The binder covers a mostly helical face of a YlbF family regulator from an unclassified Spirochaetota bacterium, where nonpolar side chains lie among lysines, arginines and glutamates. It is an 89-residue minibinder that meets this face mainly with its third and fourth helices and the loop before the third.

Target sequence: MEKYEFIVEKARELARMIENNEITVRYRESVEKMKHDAVAQRLLAELVRIGGELNNISGTDAEMTTGKAELEMLKNEFDNNIIVKDHILAQKEYLDMIKMVQERIKNPEM

Starting binder: DEEEEEAEEALEAILEMAESSPDDEVDWDEVESILEKVLAFPPLSSRMLEKFLIILMMMFLKKLRKKNDEESEEEFEERIKKVLSLEEE

Here is the predicted structure of the unmutated complex.
Amino acid sequence: MEKYEFIVEKARELARMIENNEITVRYRESVEKMKHDAVAQRLLAELVRIGGELNNISGTDAEMTTGKAELEMLKNEFDNNIIVKDHILAQKEYLDMIKMVQERIKNPEM
Amino acid sequence: DEEEEEAEEALEAILEMAESSPDDEVDWDEVESILEKVLAFPPLSSRMLEKFLIILMMMFLKKLRKKNDEESEEEFEERIKKVLSLEEE
Repeated sequence: MEKYEFIVEKARELARMIENNEITVRYRESVEKMKHDAVAQRLLAELVRIGGELNNISGTDAEMTTGKAELEMLKNEFDNNIIVKDHILAQKEYLDMIKMVQERIKNPEM
Repeated sequence: DEEEEEAEEALEAILEMAESSPDDEVDWDEVESILEKVLAFPPLSSRMLEKFLIILMMMFLKKLRKKNDEESEEEFEERIKKVLSLEEE
């Protein structure tokens, strides 16, 4: 077996183990929940729209303060959404797993 | 989406360059930087994860081989096997 083919074979085996892991499954489910949650998607759309409007507005200080306050309220509502919170946690666990795999490849004695 | 496709294209380009270029001409430190940027766009599709792991293993093994020029081919393969077999979930 060629050295390159050996590496490819082992990488595919490891990728399959990662893909079947409960952490990965929960993370992919959280992504689908986010995509199909109307509240989370609406909050995202509002955050993008208002953030863009604030960048393009040359209004009074009061108008800028009101817009920033509204943006902060929306950010807080988005961050407190249970679907969003579950997604952020699942994402962190997934990335921690990937980093652990990366460290094991780098330092095999770990 | 478009960012995920760009990341996958970047990974594929790295794989093609490593396959067709001499090992000495590949800047593995720059490749490592690109891999870290790919992790900023989770979740990784199965294709991206596979490519990411192949590149990571190639990069690491080539860095080690560069530092240990007198390592035998058999010793090199044993280190690869130990690294891969320690990744159990």

All structures and changes in binding described here are computed, and none was measured in the lab. Each candidate is compared with the parent sequence, the best design up to that point.

## Candidate 1: F52→A

Binder F52, in helix 3, only grazes target I98. What happens when F52→A removes its ring?

Prediction: The candidate underperforms in silico and is dropped. The model cannot place it on the target with confidence. So light a contact hardly explains this, though the ring may also support the binder's own fold.

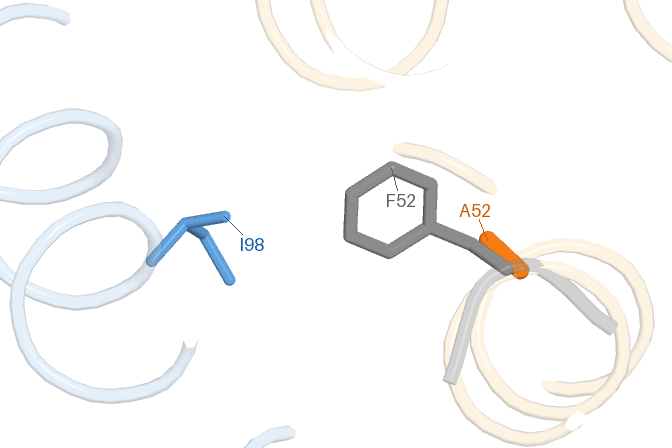
F52→A beside target I98, with the old side chain gray, the new one orange and target residues blue. In every panel, a dashed line is a polar contact in that particular model; the text goes by what most predictions agree on, which may be fewer bonds.

## Candidate 2: F76→A

Binder F76, in helix 4, brushes target K3. How does F76→A fare?

Prediction: The modelled interaction is about as strong as before, and the parent sequence stays. A76 has no lasting contact with the target, which suggests the ring adds little to the interface.

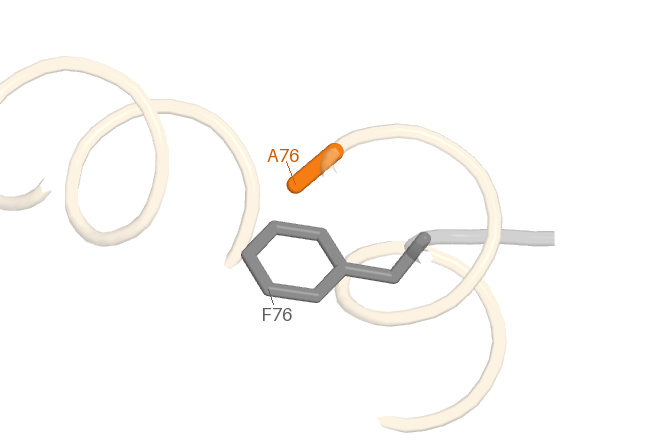
F76→A, with the old binder laid onto the new pose and no target residue close enough to draw.

## Candidate 3: M57→F

Binder M57, in helix 3, rests against target I7, A11 and I105. What does the rigid ring of M57→F do here?

Prediction: Predicted affinity is essentially unchanged, so the edit is not kept. F57 holds the same partners and adds target L14. The site seems to accept another large nonpolar residue without rewarding it.

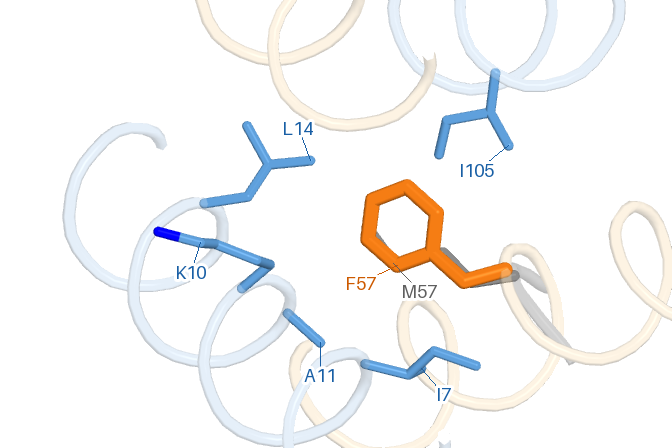
M57→F among target I7, K10, A11, L14 and I105.

## Candidate 4: P42→G/L84→V

Binder P42, in the loop, lies against target Y27 and L95, while L84 in helix 4 meets target K10. What follows from P42→G/L84→V?

Prediction: The pair outperforms in silico and becomes the parent sequence. G42 lightly touches target Y27 and V31, and V84 skims K10, E13, L14 and M17. Binder L44 and R79 gain hydrogen bonds to target Y94 and the I105 backbone, respectively. A freer loop or a smaller side chain may let the binder settle differently, but neither edit can be credited alone.

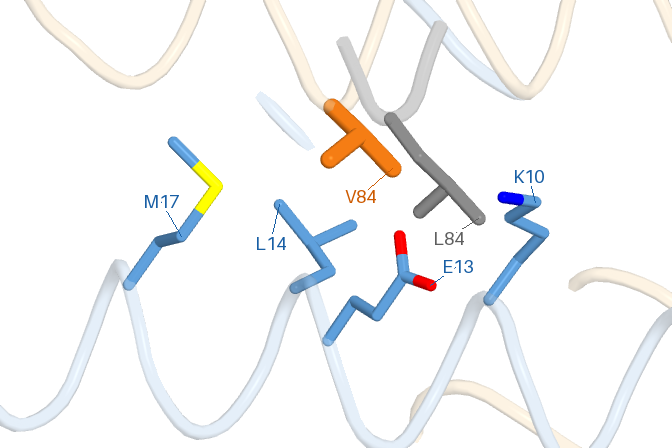
L84→V near target K10, E13, L14 and M17, with the old binder laid onto the new pose.

## Candidate 5: F60→P

Binder F60, in helix 3, leans on target K106. What is the effect of F60→P?

Prediction: The two designs are level by the score, and F60 stays. P60 just reaches target I105. Proline often disrupts helices, yet here neither that risk nor the lost K106 contact shows up as a cost.

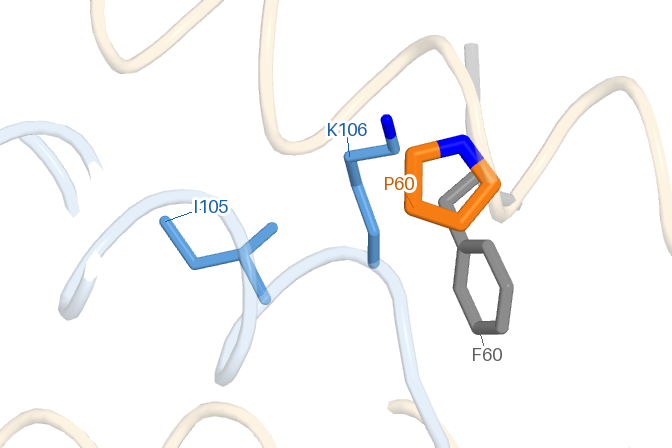
F60→P beside target I105 and K106.

## Candidate 6: V84→M

Binder V84 sits loosely over target K10, E13, L14 and M17. How does the longer side chain of V84→M compare?

Prediction: This candidate is predicted to bind more weakly and is set aside. M84 presses on target E13, L14 and M17, but binder I80 and K81 both lose target F6, and I80 also loses I105. The added length may shift helix 4, trading neighboring contacts for local ones.

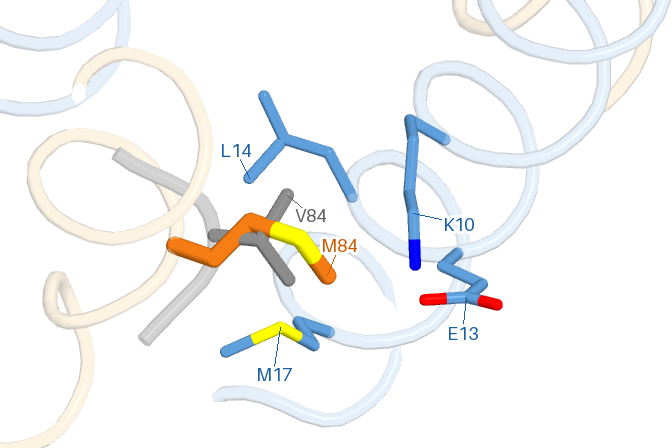
V84→M facing target K10, E13, L14 and M17.

## Candidate 7: L53→F

Binder L53, in helix 3, contacts target A11, L14 and A15. What does L53→F change?

Prediction: Predicted affinity increases, and the edit is carried forward. F53 keeps target A11 and L14 and extends to I18, V101 and I105. The ring probably fills a nonpolar hollow between target helices that leucine only partly occupies.

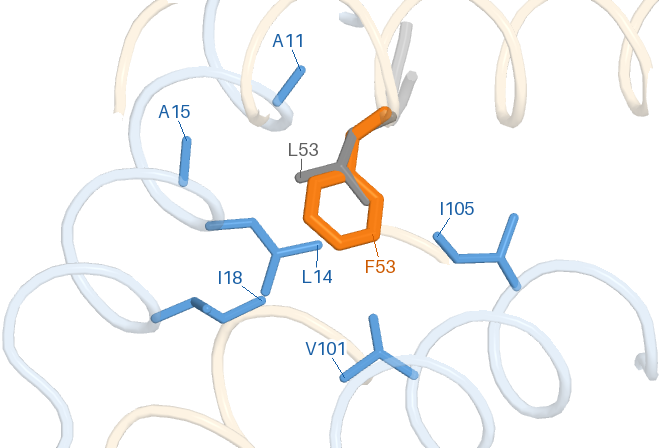
L53→F among target A11, L14, A15, I18, V101 and I105.

## Candidate 8: L39→A

Binder L39, in helix 2, nestles against target L95 and I98. What comes of shortening it with L39→A?

Prediction: The modelled interaction holds steady, and the parent sequence is retained. A39 touches target Y94, while the backbones of binder A39 and A40 hydrogen-bond to target Y27. These new bonds may offset the lost nonpolar contact.

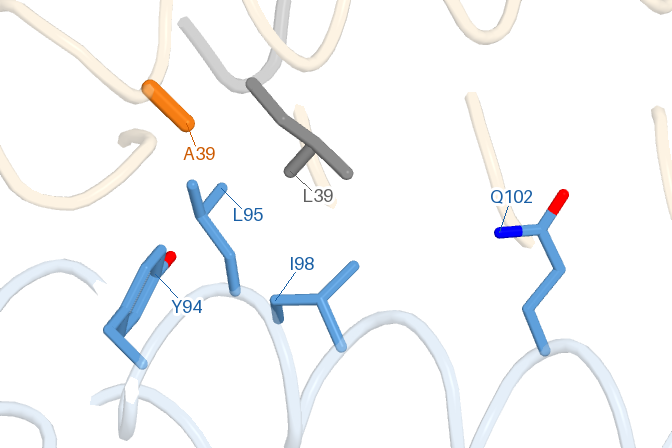
L39→A near target Y94, L95, I98 and Q102.

## Candidate 9: I54→Q

Binder I54, in helix 3, covers target I7, V8 and A11. How does the polar edit I54→Q perform?

Prediction: It performs about equally in silico and is not adopted. Q54 meets the same residues, perhaps through its methylene groups, with the amide left toward water.

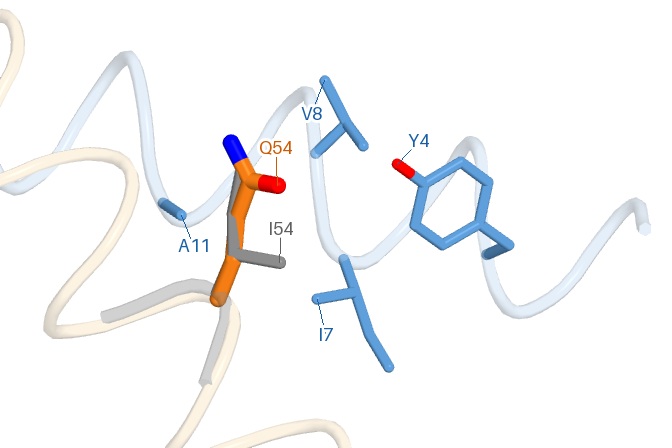
I54→Q beside target Y4, I7, V8 and A11.

## Candidate 10: I54→M

Over the same target residues, I7, V8 and A11, what happens when I54→M swaps a branched side chain for a flexible one?

Prediction: Predicted affinity hardly moves, so I54 remains. M54 keeps these contacts, suggesting that the patch does not demand a particular shape.

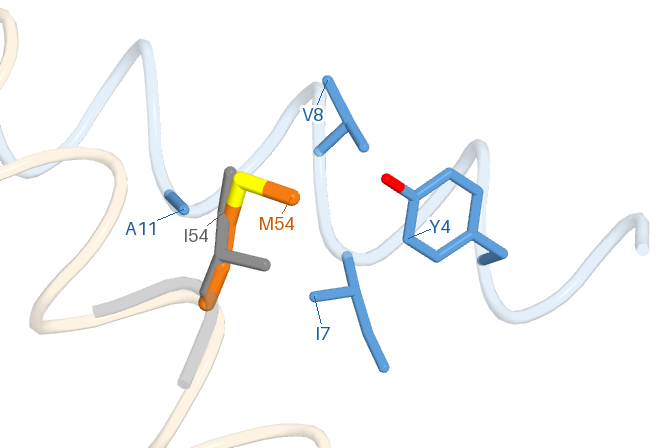
I54→M beside target Y4, I7, V8 and A11.

## Candidate 11: E32→Y/V84→D

Binder E32, in helix 2, forms a salt bridge with target K106, and V84 now rests on target K10 and M17. What does E32→Y/V84→D bring?

Prediction: The modelled interaction gets much weaker, and both edits are discarded. Y32 gives up the salt bridge for contact with target K99 and a hydrogen bond to Q102. D84 pairs with target K10 but sits close to the like-charged E13, and binder E77 loses its bridge to target K3. Repulsion at position 84 is a plausible cause, though the two edits cannot be separated.

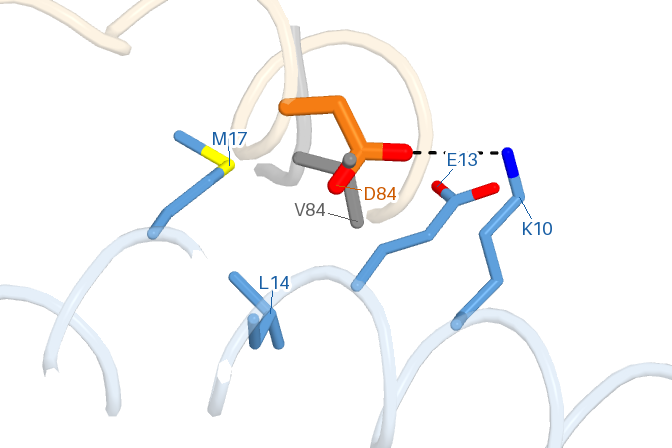
V84→D facing target K10, E13, L14 and M17.

## Candidate 12: I54→A

Binder I54 still lies across target I7, V8 and A11. What if I54→A trims it to a methyl group?

Prediction: The candidate ties with the parent sequence by the score and is not kept. A54 makes only faint contact with target I7 and A11. With glutamine and methionine also tolerated, this position appears to contribute little.

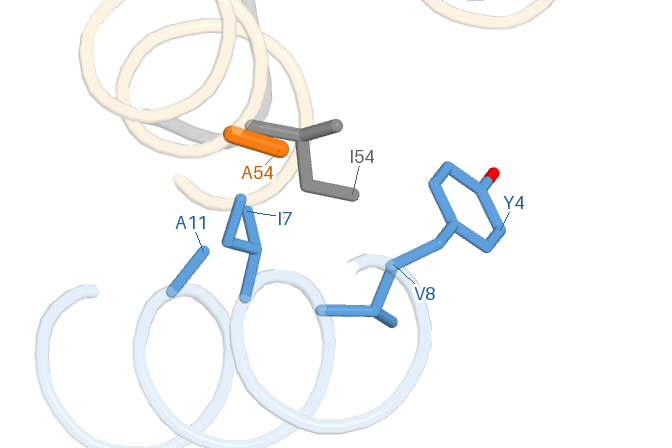
I54→A beside target Y4, I7, V8 and A11.

## Candidate 13: P43→Y

Binder P43, in the loop, fits against target Y27, R28 and V31. How does P43→Y affect the fit?

Prediction: Predicted affinity decreases, and proline stays. Despite its size, Y43 merely brushes target Y27, and binder F52 loses target I98. Proline's compact ring and constrained backbone probably help seat the loop.

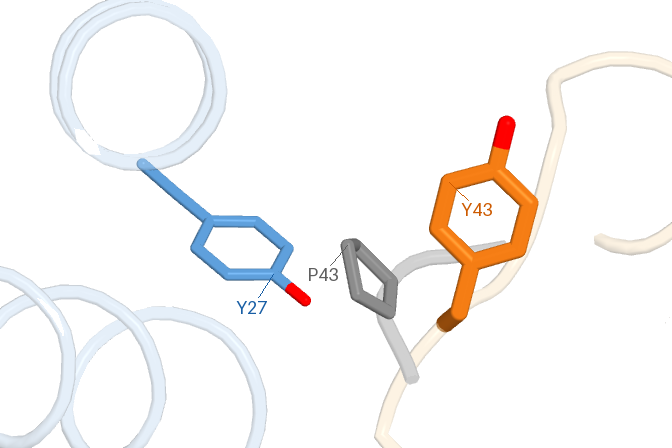
P43→Y near target Y27, with the old binder laid onto the new pose.

## Candidate 14: E50→N/E77→R

Binder E50, in helix 3, forms a salt bridge with target R12. E77, in helix 4, forms one with target K3 and touches F6. What is the result of E50→N/E77→R?

Prediction: Binding is predicted to be about the same, and neither edit is carried forward. N50 hydrogen-bonds to the backbone of target R12, and R77 retains F6. Both bridges disappear without a net cost, perhaps because exposed ion pairs gain little over contact with water.

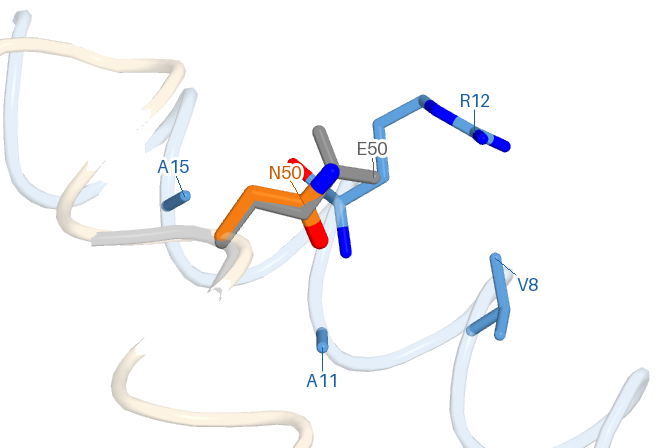
E50→N near target V8, A11, R12 and A15.

## Candidate 15: M57→V

Binder M57 now reaches target I7, K10, A11 and I105. Where does M57→V lead?

Prediction: The candidate is far inferior by the score and is rejected. V57 keeps only target I7 and I105, and binder M58 loses I7. Since phenylalanine was tolerated in an earlier parent sequence, the site likely needs a large side chain to span the target's helices. Valine is also less suited to a helix.

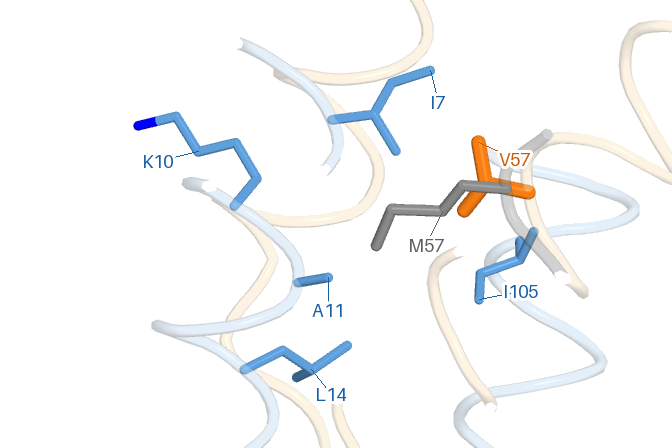
M57→V among target I7, K10, A11, L14 and I105.

## Candidate 16: E87→T

Binder E87, in helix 4, touches target L14, M17 and V101 and forms a salt bridge with R104. How does E87→T compare?

Prediction: The modelled interaction gets weaker, so the edit is left behind. T87 retains target L14 and M17 but loses V101 and R104. It seems too short to reach across both sides of the site.

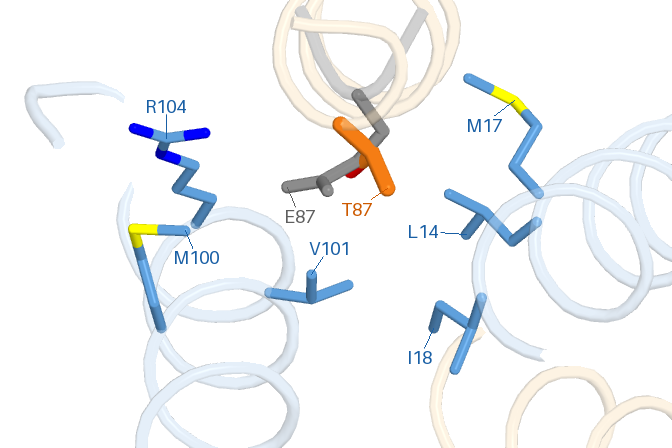
E87→T among target L14, M17, I18, M100, V101 and R104.

## Candidate 17: E87→Y

Binder E87 again starts against target L14, M17 and V101, paired with R104. What does E87→Y do?

Prediction: This candidate is predicted to bind more tightly and becomes the parent sequence. Y87 contacts target L14, I18, M97 and V101 and hydrogen-bonds to R104. Taken with threonine, this suggests that reach matters more than charge: the ring covers nonpolar surface while the hydroxyl can still engage the arginine.

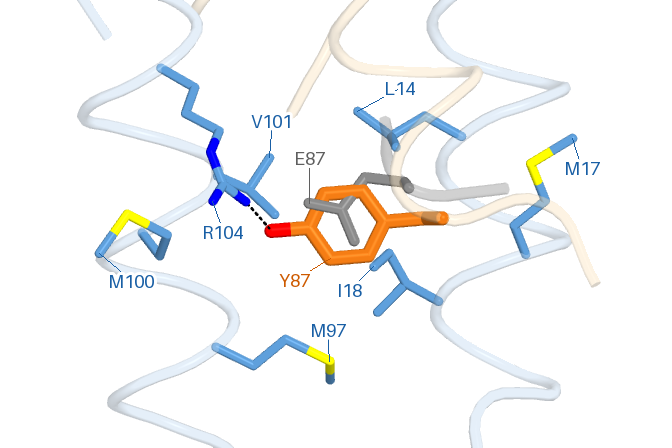
E87→Y among target L14, M17, I18, M97, M100, V101 and R104.

## Candidate 18: R65→K

Binder R65, in helix 3, makes glancing contact with target K3. What difference does R65→K make?

Prediction: There is no clear change in silico, and R65 is retained. K65 finds no consistent partner on the target. Exchanging one positive residue for another at the rim apparently matters little.

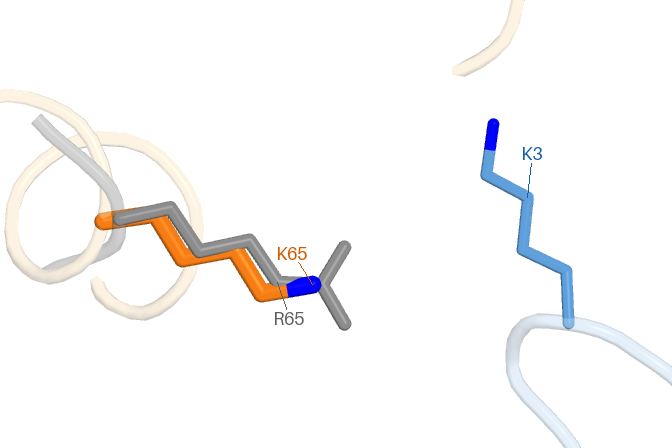
R65→K near target K3.

## Candidate 19: S45→T

Binder S45, in the loop, just touches target E19. What does the extra methyl group of S45→T do?

Prediction: Predicted affinity stays level, and the edit is not adopted. T45 skims target E19 and R28, probably too lightly to matter.

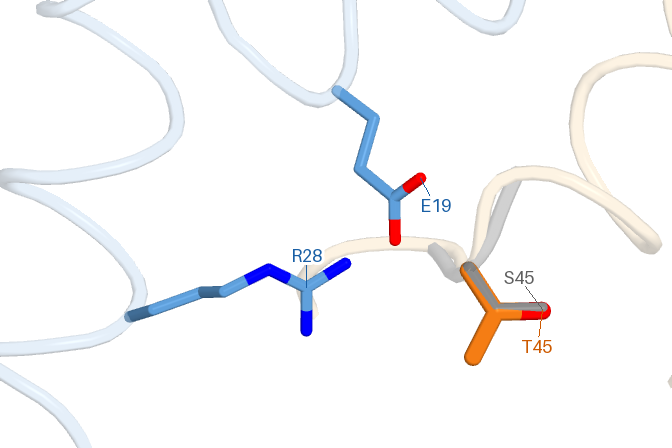
S45→T near target E19 and R28.

## What the predictions favor

The best design carries P42→G/L53→F/L84→V/E87→Y. It is far superior to the starting binder by the score, and its interface is predicted with confidence.

Final binder: DEEEEEAEEALEAILEMAESSPDDEVDWDEVESILEKVLAFGPLSSRMLEKFFIILMMMFLKKLRKKNDEESEEEFEERIKKVVSLYEE

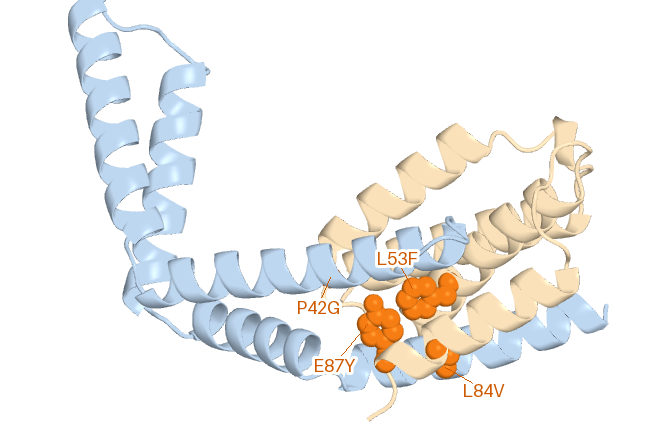
The final complex, with the target pale blue, the binder pale orange and the side chains that differ from the start as orange spheres.

The predictions favor large side chains that span the nonpolar groove lined by target I7, A11, L14, I18, M97, V101 and I105. Binder position 53 does best with phenylalanine, and 57 with methionine or phenylalanine. Position 87 favors tyrosine, which also hydrogen-bonds to target R104. Around this core, the models prefer phenylalanine to alanine at 52 and valine to methionine at 84. In the loop they favor proline at 43 against target Y27, next to a glycine at 42 that was tested only together with V84.

Binder positions 39, 45, 54, 60, 65 and 76 tolerate the edits tried, as do 50 and 77 when changed together. The predictions argue against short, branched residues at 57 and 87, tyrosine at 43, extra length at 84 and, less certainly, a negative charge at 84 beside target E13.